The starting design was a 69-residue minibinder directed at aminodeoxychorismate lyase from Bacillaceae. It laid two helices against a mostly helical surface near the enzyme's C terminus.

Target sequence: MYISVNGQIVQDTEASISPYDHGFLYGLGLFETFAVRNDAIFLLDHHLARLNVSVQELGFEYVLTEDVVYRTVRKLLKKNDLQEAYIRWNVSAGIREIGLANEPFLDPQEIVYVKALPPLPAAAKSLVSLKLNRNSIEGNRRYKSHHYLNNVLAKKELGNQPNTEGLFYTAEGYAAEGIVSNLFFVKNGSVYTPSLETGILNGVTRQYVLAWCKKNRKKVEEGFYTKEELAQADEVFLTNAIQGIVAVHSVDHQSLASYTITEQLAKSYQLAIKMEERTGNE

Starting binder sequence: RRRGRYDREEEREEFIEEFIEFMEEYFEDMEERLKSNDENSEEFIERKLKNAEILIEEYLELYKRRFED

Predicted starting complex, target first:
Amino acid sequence: MYISVNGQIVQDTEASISPYDHGFLYGLGLFETFAVRNDAIFLLDHHLARLNVSVQELGFEYVLTEDVVYRTVRKLLKKNDLQEAYIRWNVSAGIREIGLANEPFLDPQEIVYVKALPPLPAAAKSLVSLKLNRNSIEGNRRYKSHHYLNNVLAKKELGNQPNTEGLFYTAEGYAAEGIVSNLFFVKNGSVYTPSLETGILNGVTRQYVLAWCKKNRKKVEEGFYTKEELAQADEVFLTNAIQGIVAVHSVDHQSLASYTITEQLAKSYQLAIKMEERTGNE
Amino acid sequence: RRRGRYDREEEREEFIEEFIEFMEEYFEDMEERLKSNDENSEEFIERKLKNAEILIEEYLELYKRRFED
Repeated sequence: MYISVNGQIVQDTEASISPYDHGFLYGLGLFETFAVRNDAIFLLDHHLARLNVSVQELGFEYVLTEDVVYRTVRKLLKKNDLQEAYIRWNVSAGIREIGLANEPFLDPQEIVYVKALPPLPAAAKSLVSLKLNRNSIEGNRRYKSHHYLNNVLAKKELGNQPNTEGLFYTAEGYAAEGIVSNLFFVKNGSVYTPSLETGILNGVTRQYVLAWCKKNRKKVEEGFYTKEELAQADEVFLTNAIQGIVAVHSVDHQSLASYTITEQLAKSYQLAIKMEERTGNE
Repeated sequence: RRRGRYDREEEREEFIEEFIEFMEEYFEDMEERLKSNDENSEEFIERKLKNAEILIEEYLELYKRRFED
């Protein structure tokens, strides 16, 4: 598979990173994950806004624009003979001496990864409560950073179960987010999702769902919800930028019977992706 | 970027054709439910049609955003 390293297309097996990159040494790196389909990237502006705010707050001299993303992604698709792809856009702090310093990072390392995009719609999942709590945020917000030990340990607790997502709770006992997804549930026609104050990632697809609810006059709330409240939900679904809207068929082995709002939302999401503007220079 | 008026007309046709294909796929399961002809089928069809209205409204917004008046 060909990847991009600082704007140069190379084979992944021939690429290298410096052992002095602070992304490697200290986990100081940020990333965005998104799909490219039909030469378009759904909600790219939201991905860029999140990344660009994060790099600025962490002192990286870096900014990413739509033009750069589309130019790089088109080269990668062509070089890999792909029509669609899973993209990881990664920005690490870059090379510095061992130790912590307060100076800005003037030369961040940019790596763009490509892999096969899983088909849509994603299969429905089982949702299982994790014993391991979601860790607290470490700055102004939950960064989409290389600090993934919490997620790795959660995945180890969950094990290799097909079509299963683990649900984090906060130390205070409130539902937070999945290992790789945001959580929503439906009760009596109203839509609920954990507040950003629980320390979750403000997912791009989560933002889409909140806007969709307002546009379609669905009552939506962001708050603090217990395991017991979740257990009483009529519908549960998960969101991320790759799988979109993912129905949940059971929570802690208790079956769910309703998918009415979830199916409607998933169809709206699929329509939005299908009708996305083509940017074709080819 | 975007060039030429004749390219724009072809884009509009493709955009409409994509939506028609989407809606055909959306309605594929409706024939099976009509054959059953029970109370659950009627509720299903009513929801299906109500949701189709939402999809049409969303399509019209996407069309306007892409092609402008």

From the binder's first helix, F15, F19, F22 and Y26 lined a stretch of the target running from K267 through L271 to M275, while E18 paired with target K274 and R278. From the second helix, L55, Y59 and L62 met the same stretch, flanked by the polar contacts of N51, E58 and E61. All structures described here were computed, and every statement about binding rests on calculation rather than experiment.

The first mutant, F22R/I54L/Y59R/R66K, was probably a far worse binder, and no reliable complex could be modelled. Binder F22 had rested on target K267, Q270, L271 and K274, and Y59 on M275, whereas I54 only grazed the target and R66 lay against E277. Arginines in place of the two rings plausibly brought positive charge onto a greasy, lysine-bordered patch, although no substitution was tested separately.

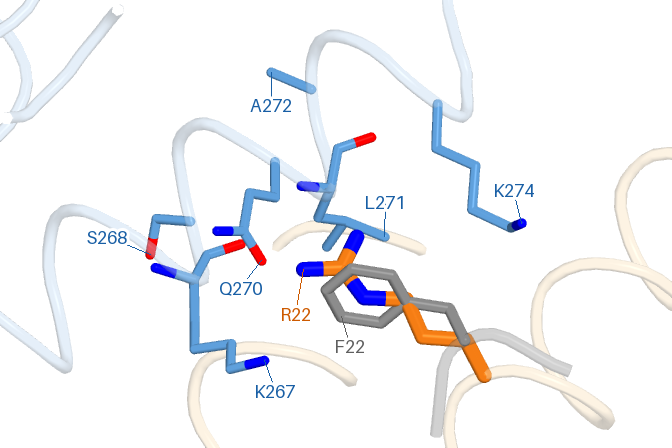
F22R overlaid on the earlier design's pose near target K267, Q270, L271 and K274, with the old side chain in gray, the new one in orange and target residues in blue. These views use one predicted model apiece and draw its polar contacts as dashes; the text counts only contacts that most of the models share.

Under E58Q, interaction with the target was predicted to be strongly disfavoured. On the second helix, E58 had formed hydrogen bonds with target W212 and S268, but the glutamine mutant had no dependable pose. An amide can also make hydrogen bonds, so the old contacts did not readily explain a loss of this size.

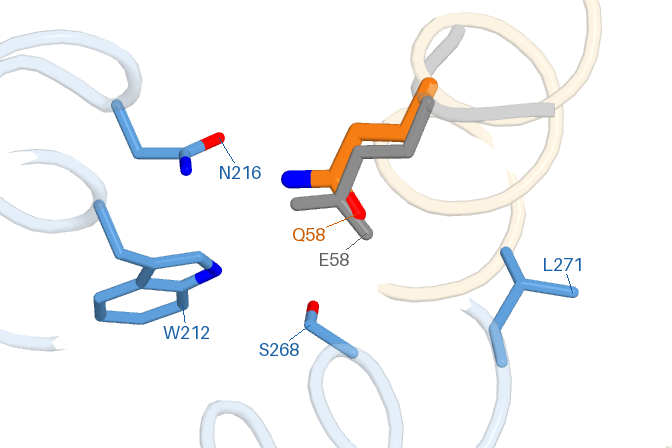
E58Q overlaid on the earlier design's pose, with target W212, N216, S268 and L271.

For N51S, the model returned essentially unaltered binding. Binder N51 had leaned on target Q264, which the shorter serine scarcely reached. Elsewhere, E58 gained a hydrogen bond to target N216 and F22 lost its contact with K267. The starting design remained the current lead.

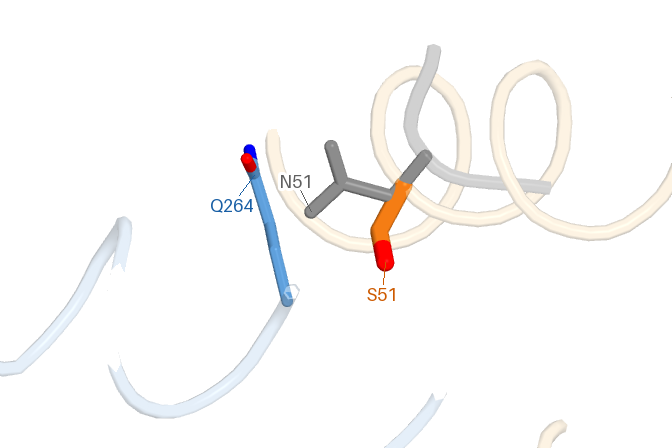
N51S beside target Q264.

Y59F strengthened predicted binding and became the current lead. Both rings packed against target M275, and removing the hydroxyl may have suited that nonpolar neighbour. New contacts also appeared further along the second helix, where R47 met target T260, I54 met Q264 and E58 bonded to N216, so a small adjustment in seating could have contributed.

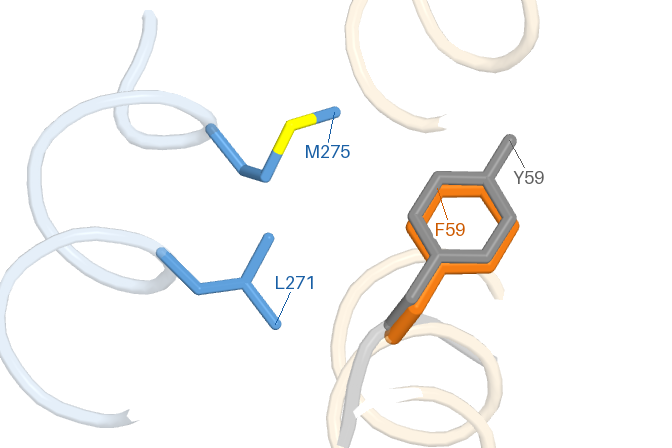
Y59F with target L271 and M275.

R2K/E58G was thought to leave the binder much less able to bind, and its placement was uncertain. Binder R2, in the N-terminal loop, had made no lasting contact, whereas E58 had bonded to target W212, N216 and S268. Glycine was the likelier cause, since it offers no side chain for these bonds and tends to destabilise helices.

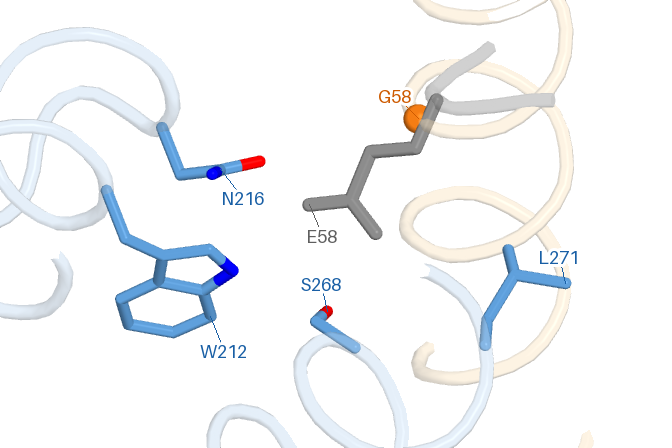
E58G with target W212, N216, S268 and L271.

Given R2K/F22H/L55K/E58D, the binder was expected to fall far short of the current lead, and it adopted no convincing pose. Histidine made position 22 smaller and more polar, while lysine put a charge where L55 had nestled against target K267, S268 and L271. Aspartate shortened the reach of position 58. Any of these could have disrupted the interface.

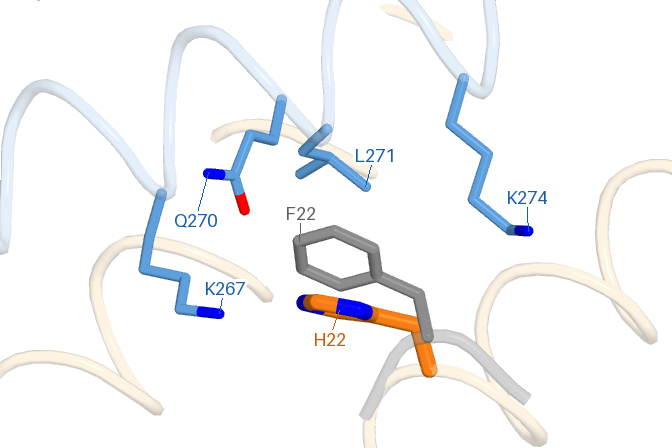
F22H overlaid on the earlier design's pose, with target K267, Q270, L271 and K274.

F22Y/Y26L/R47S/R66H was probably a much poorer binder, again without a trustworthy complex. It added a hydroxyl to the ring at binder position 22, removed the ring of Y26 from target K267, and shortened R47, which had touched T260. R66 had only brushed target T279. The two changes beside K267 were plausible causes, but their effects could not be disentangled.

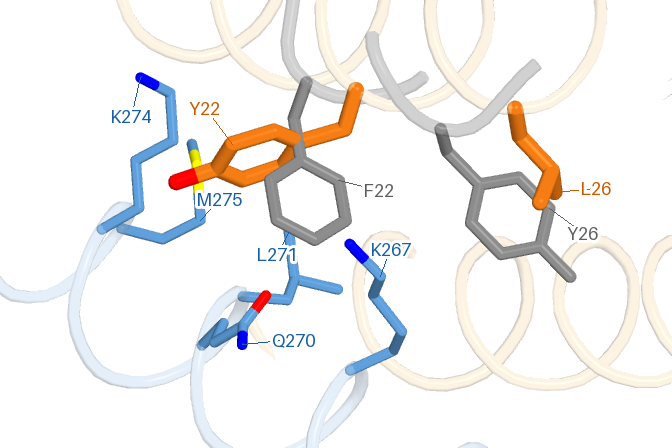
F22Y and Y26L overlaid on the earlier design's pose, with target K267, Q270, L271, K274 and M275.

With F15Y/D29E, the interaction was predicted to be favoured, and both substitutions, on the first helix, joined Y59F in the current lead. Y15 kept the phenylalanine's packing on target M275 and added a hydrogen bond to its backbone. D29 had made no stable contact, but the longer glutamate reached target K267 to form a salt bridge. Binder R33 also paired with target E263. Either substitution, or both, could have supplied the gain.

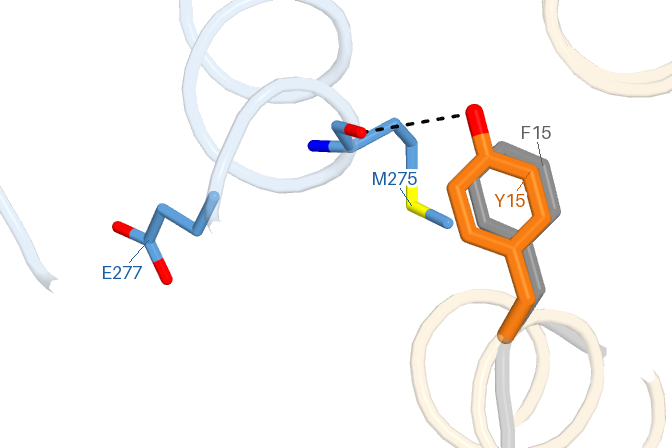
F15Y with target M275 and E277.

The model indicated severely impaired binding for F22S, which could not be placed with confidence. This single substitution isolated the ring that had covered target L271 and the neighbouring K267, Q270 and K274. Lysine side chains have long hydrocarbon stems on which a ring can rest, and serine was presumably too small and polar to fill that space.

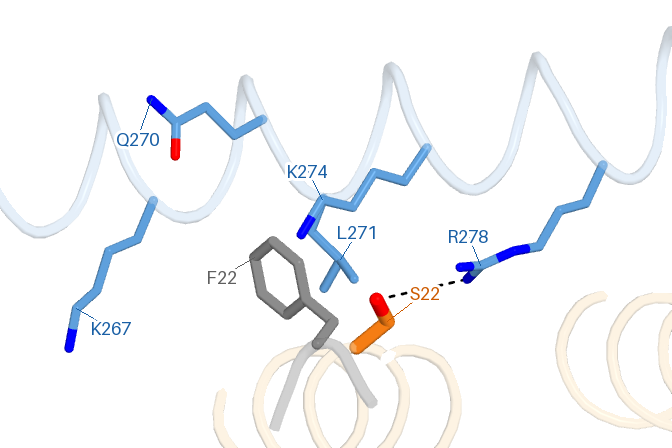
F22S with target K267, Q270, L271, K274 and R278.

R5K/E61D left predicted binding about the same and was not retained. Neither residue at binder position 5 engaged the target consistently. On the second helix, D61 preserved the salt bridge that E61 had made with target K215, suggesting that the flexible lysine could accommodate either acid.

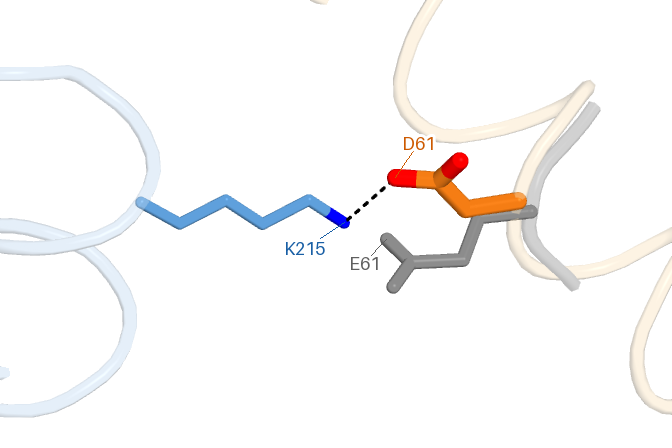
E61D with target K215.

E14A/R33E was thought to leave the binder about as able to bind as the current lead, which it did not replace. Position 14 had no persistent contact before or after. Reversing the charge at binder position 33 removed the salt bridge with target E263, but binder K48 took up that partner.

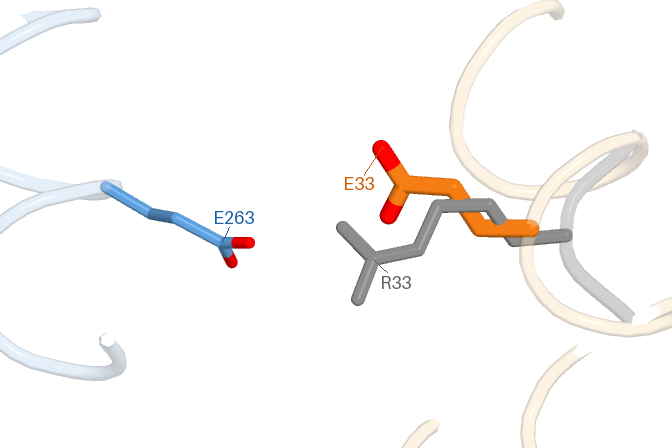
R33E, in the double mutant, with target E263.

Given R33E alone, the binder was likewise expected roughly to equal the current lead, which was kept. K48 again replaced R33 opposite target E263, and this exchange may have offset the loss. The similar result also implied that E14A had mattered little.

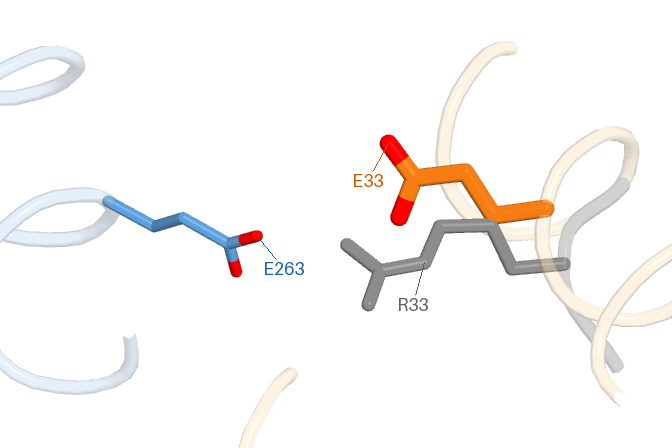
R33E, as a single substitution, with target E263.

E39D/R47D/N51T/E58Q was probably a better binder and became the current lead. Loop position 39 stayed clear of the target, and D47 only skimmed T260, where arginine had packed. T51 kept the contact with target Q264 and added a hydrogen bond to it. Q58 gave up the glutamate's bond to W212, but bonded to both the side chain and backbone of S268 and rested on L271. Binder K48 also paired with target E263. An amide can donate hydrogen bonds as well as accept them, which may have helped here. Yet E58Q alone had fared very badly in the starting design, so its effect apparently depended on the surrounding sequence, and no one substitution could be credited.

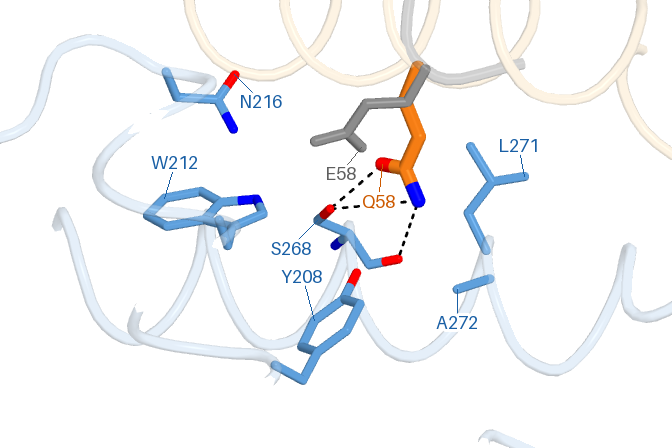
E58Q with target Y208, W212, N216, S268, L271 and A272.

Under F19M/E21L/I54F/L62F, the predicted interaction was heavily disfavoured. M19 still touched target L271, but L21 lost the glutamate's salt bridge with K274. The larger F54 pressed on W212, N216 and Q264, which isoleucine had hardly reached, and F62 spread from M275 onto L271 and A272. New contacts arose with target R278 and N216, while the hydrogen bonds from Y15 to the M275 backbone, T51 to Q264 and Q58 to the S268 backbone disappeared. The added bulk may have shifted the helices out of their earlier fit.

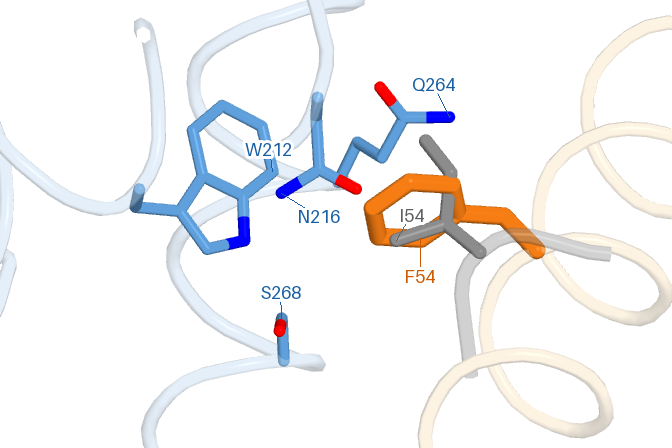
I54F with target W212, N216, Q264 and S268.

The best design overall therefore carried F15Y/D29E/E39D/R47D/N51T/E58Q/Y59F. It had a confidently modelled interface and was predicted to bind far better than the starting design.

Final binder sequence: RRRGRYDREEEREEYIEEFIEFMEEYFEEMEERLKSNDDNSEEFIEDKLKTAEILIEQFLELYKRRFED

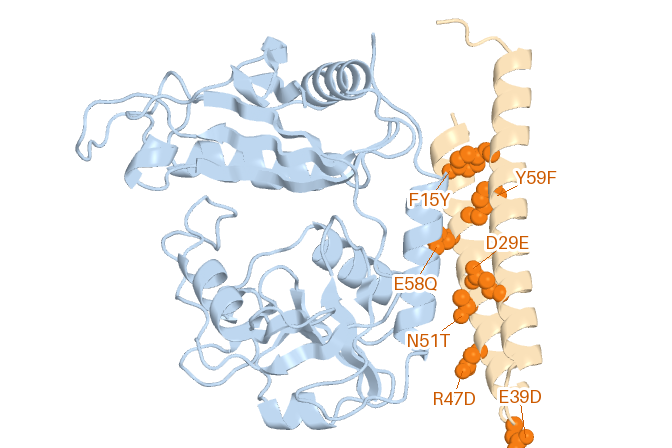
The final complex, with the target in pale blue, the binder in pale orange and side chains that differ from the start as orange spheres.

Taken together, the predictions favoured a nonpolar core over target L271 and M275, built from binder F19, F22, L55, F59 and L62, with Y26 against K267. Phenylalanine at 22 had the clearest support, as every mutant that replaced it fared far worse. Beside the core, they favoured side chains able to make hydrogen bonds: tyrosine at 15 for the M275 backbone, threonine at 51 for Q264, and glutamate or, in the later background, glutamine at 58 for S268. The rim suited complementary charges, with acids at 21, 29 and 61 facing target K274, K267 and K215, and a base at 33 or 48 facing E263. The predictions argued against charged or small polar residues in the core, glycine at 58, and added bulk at 54 and 62, although most of these warnings came from combined substitutions.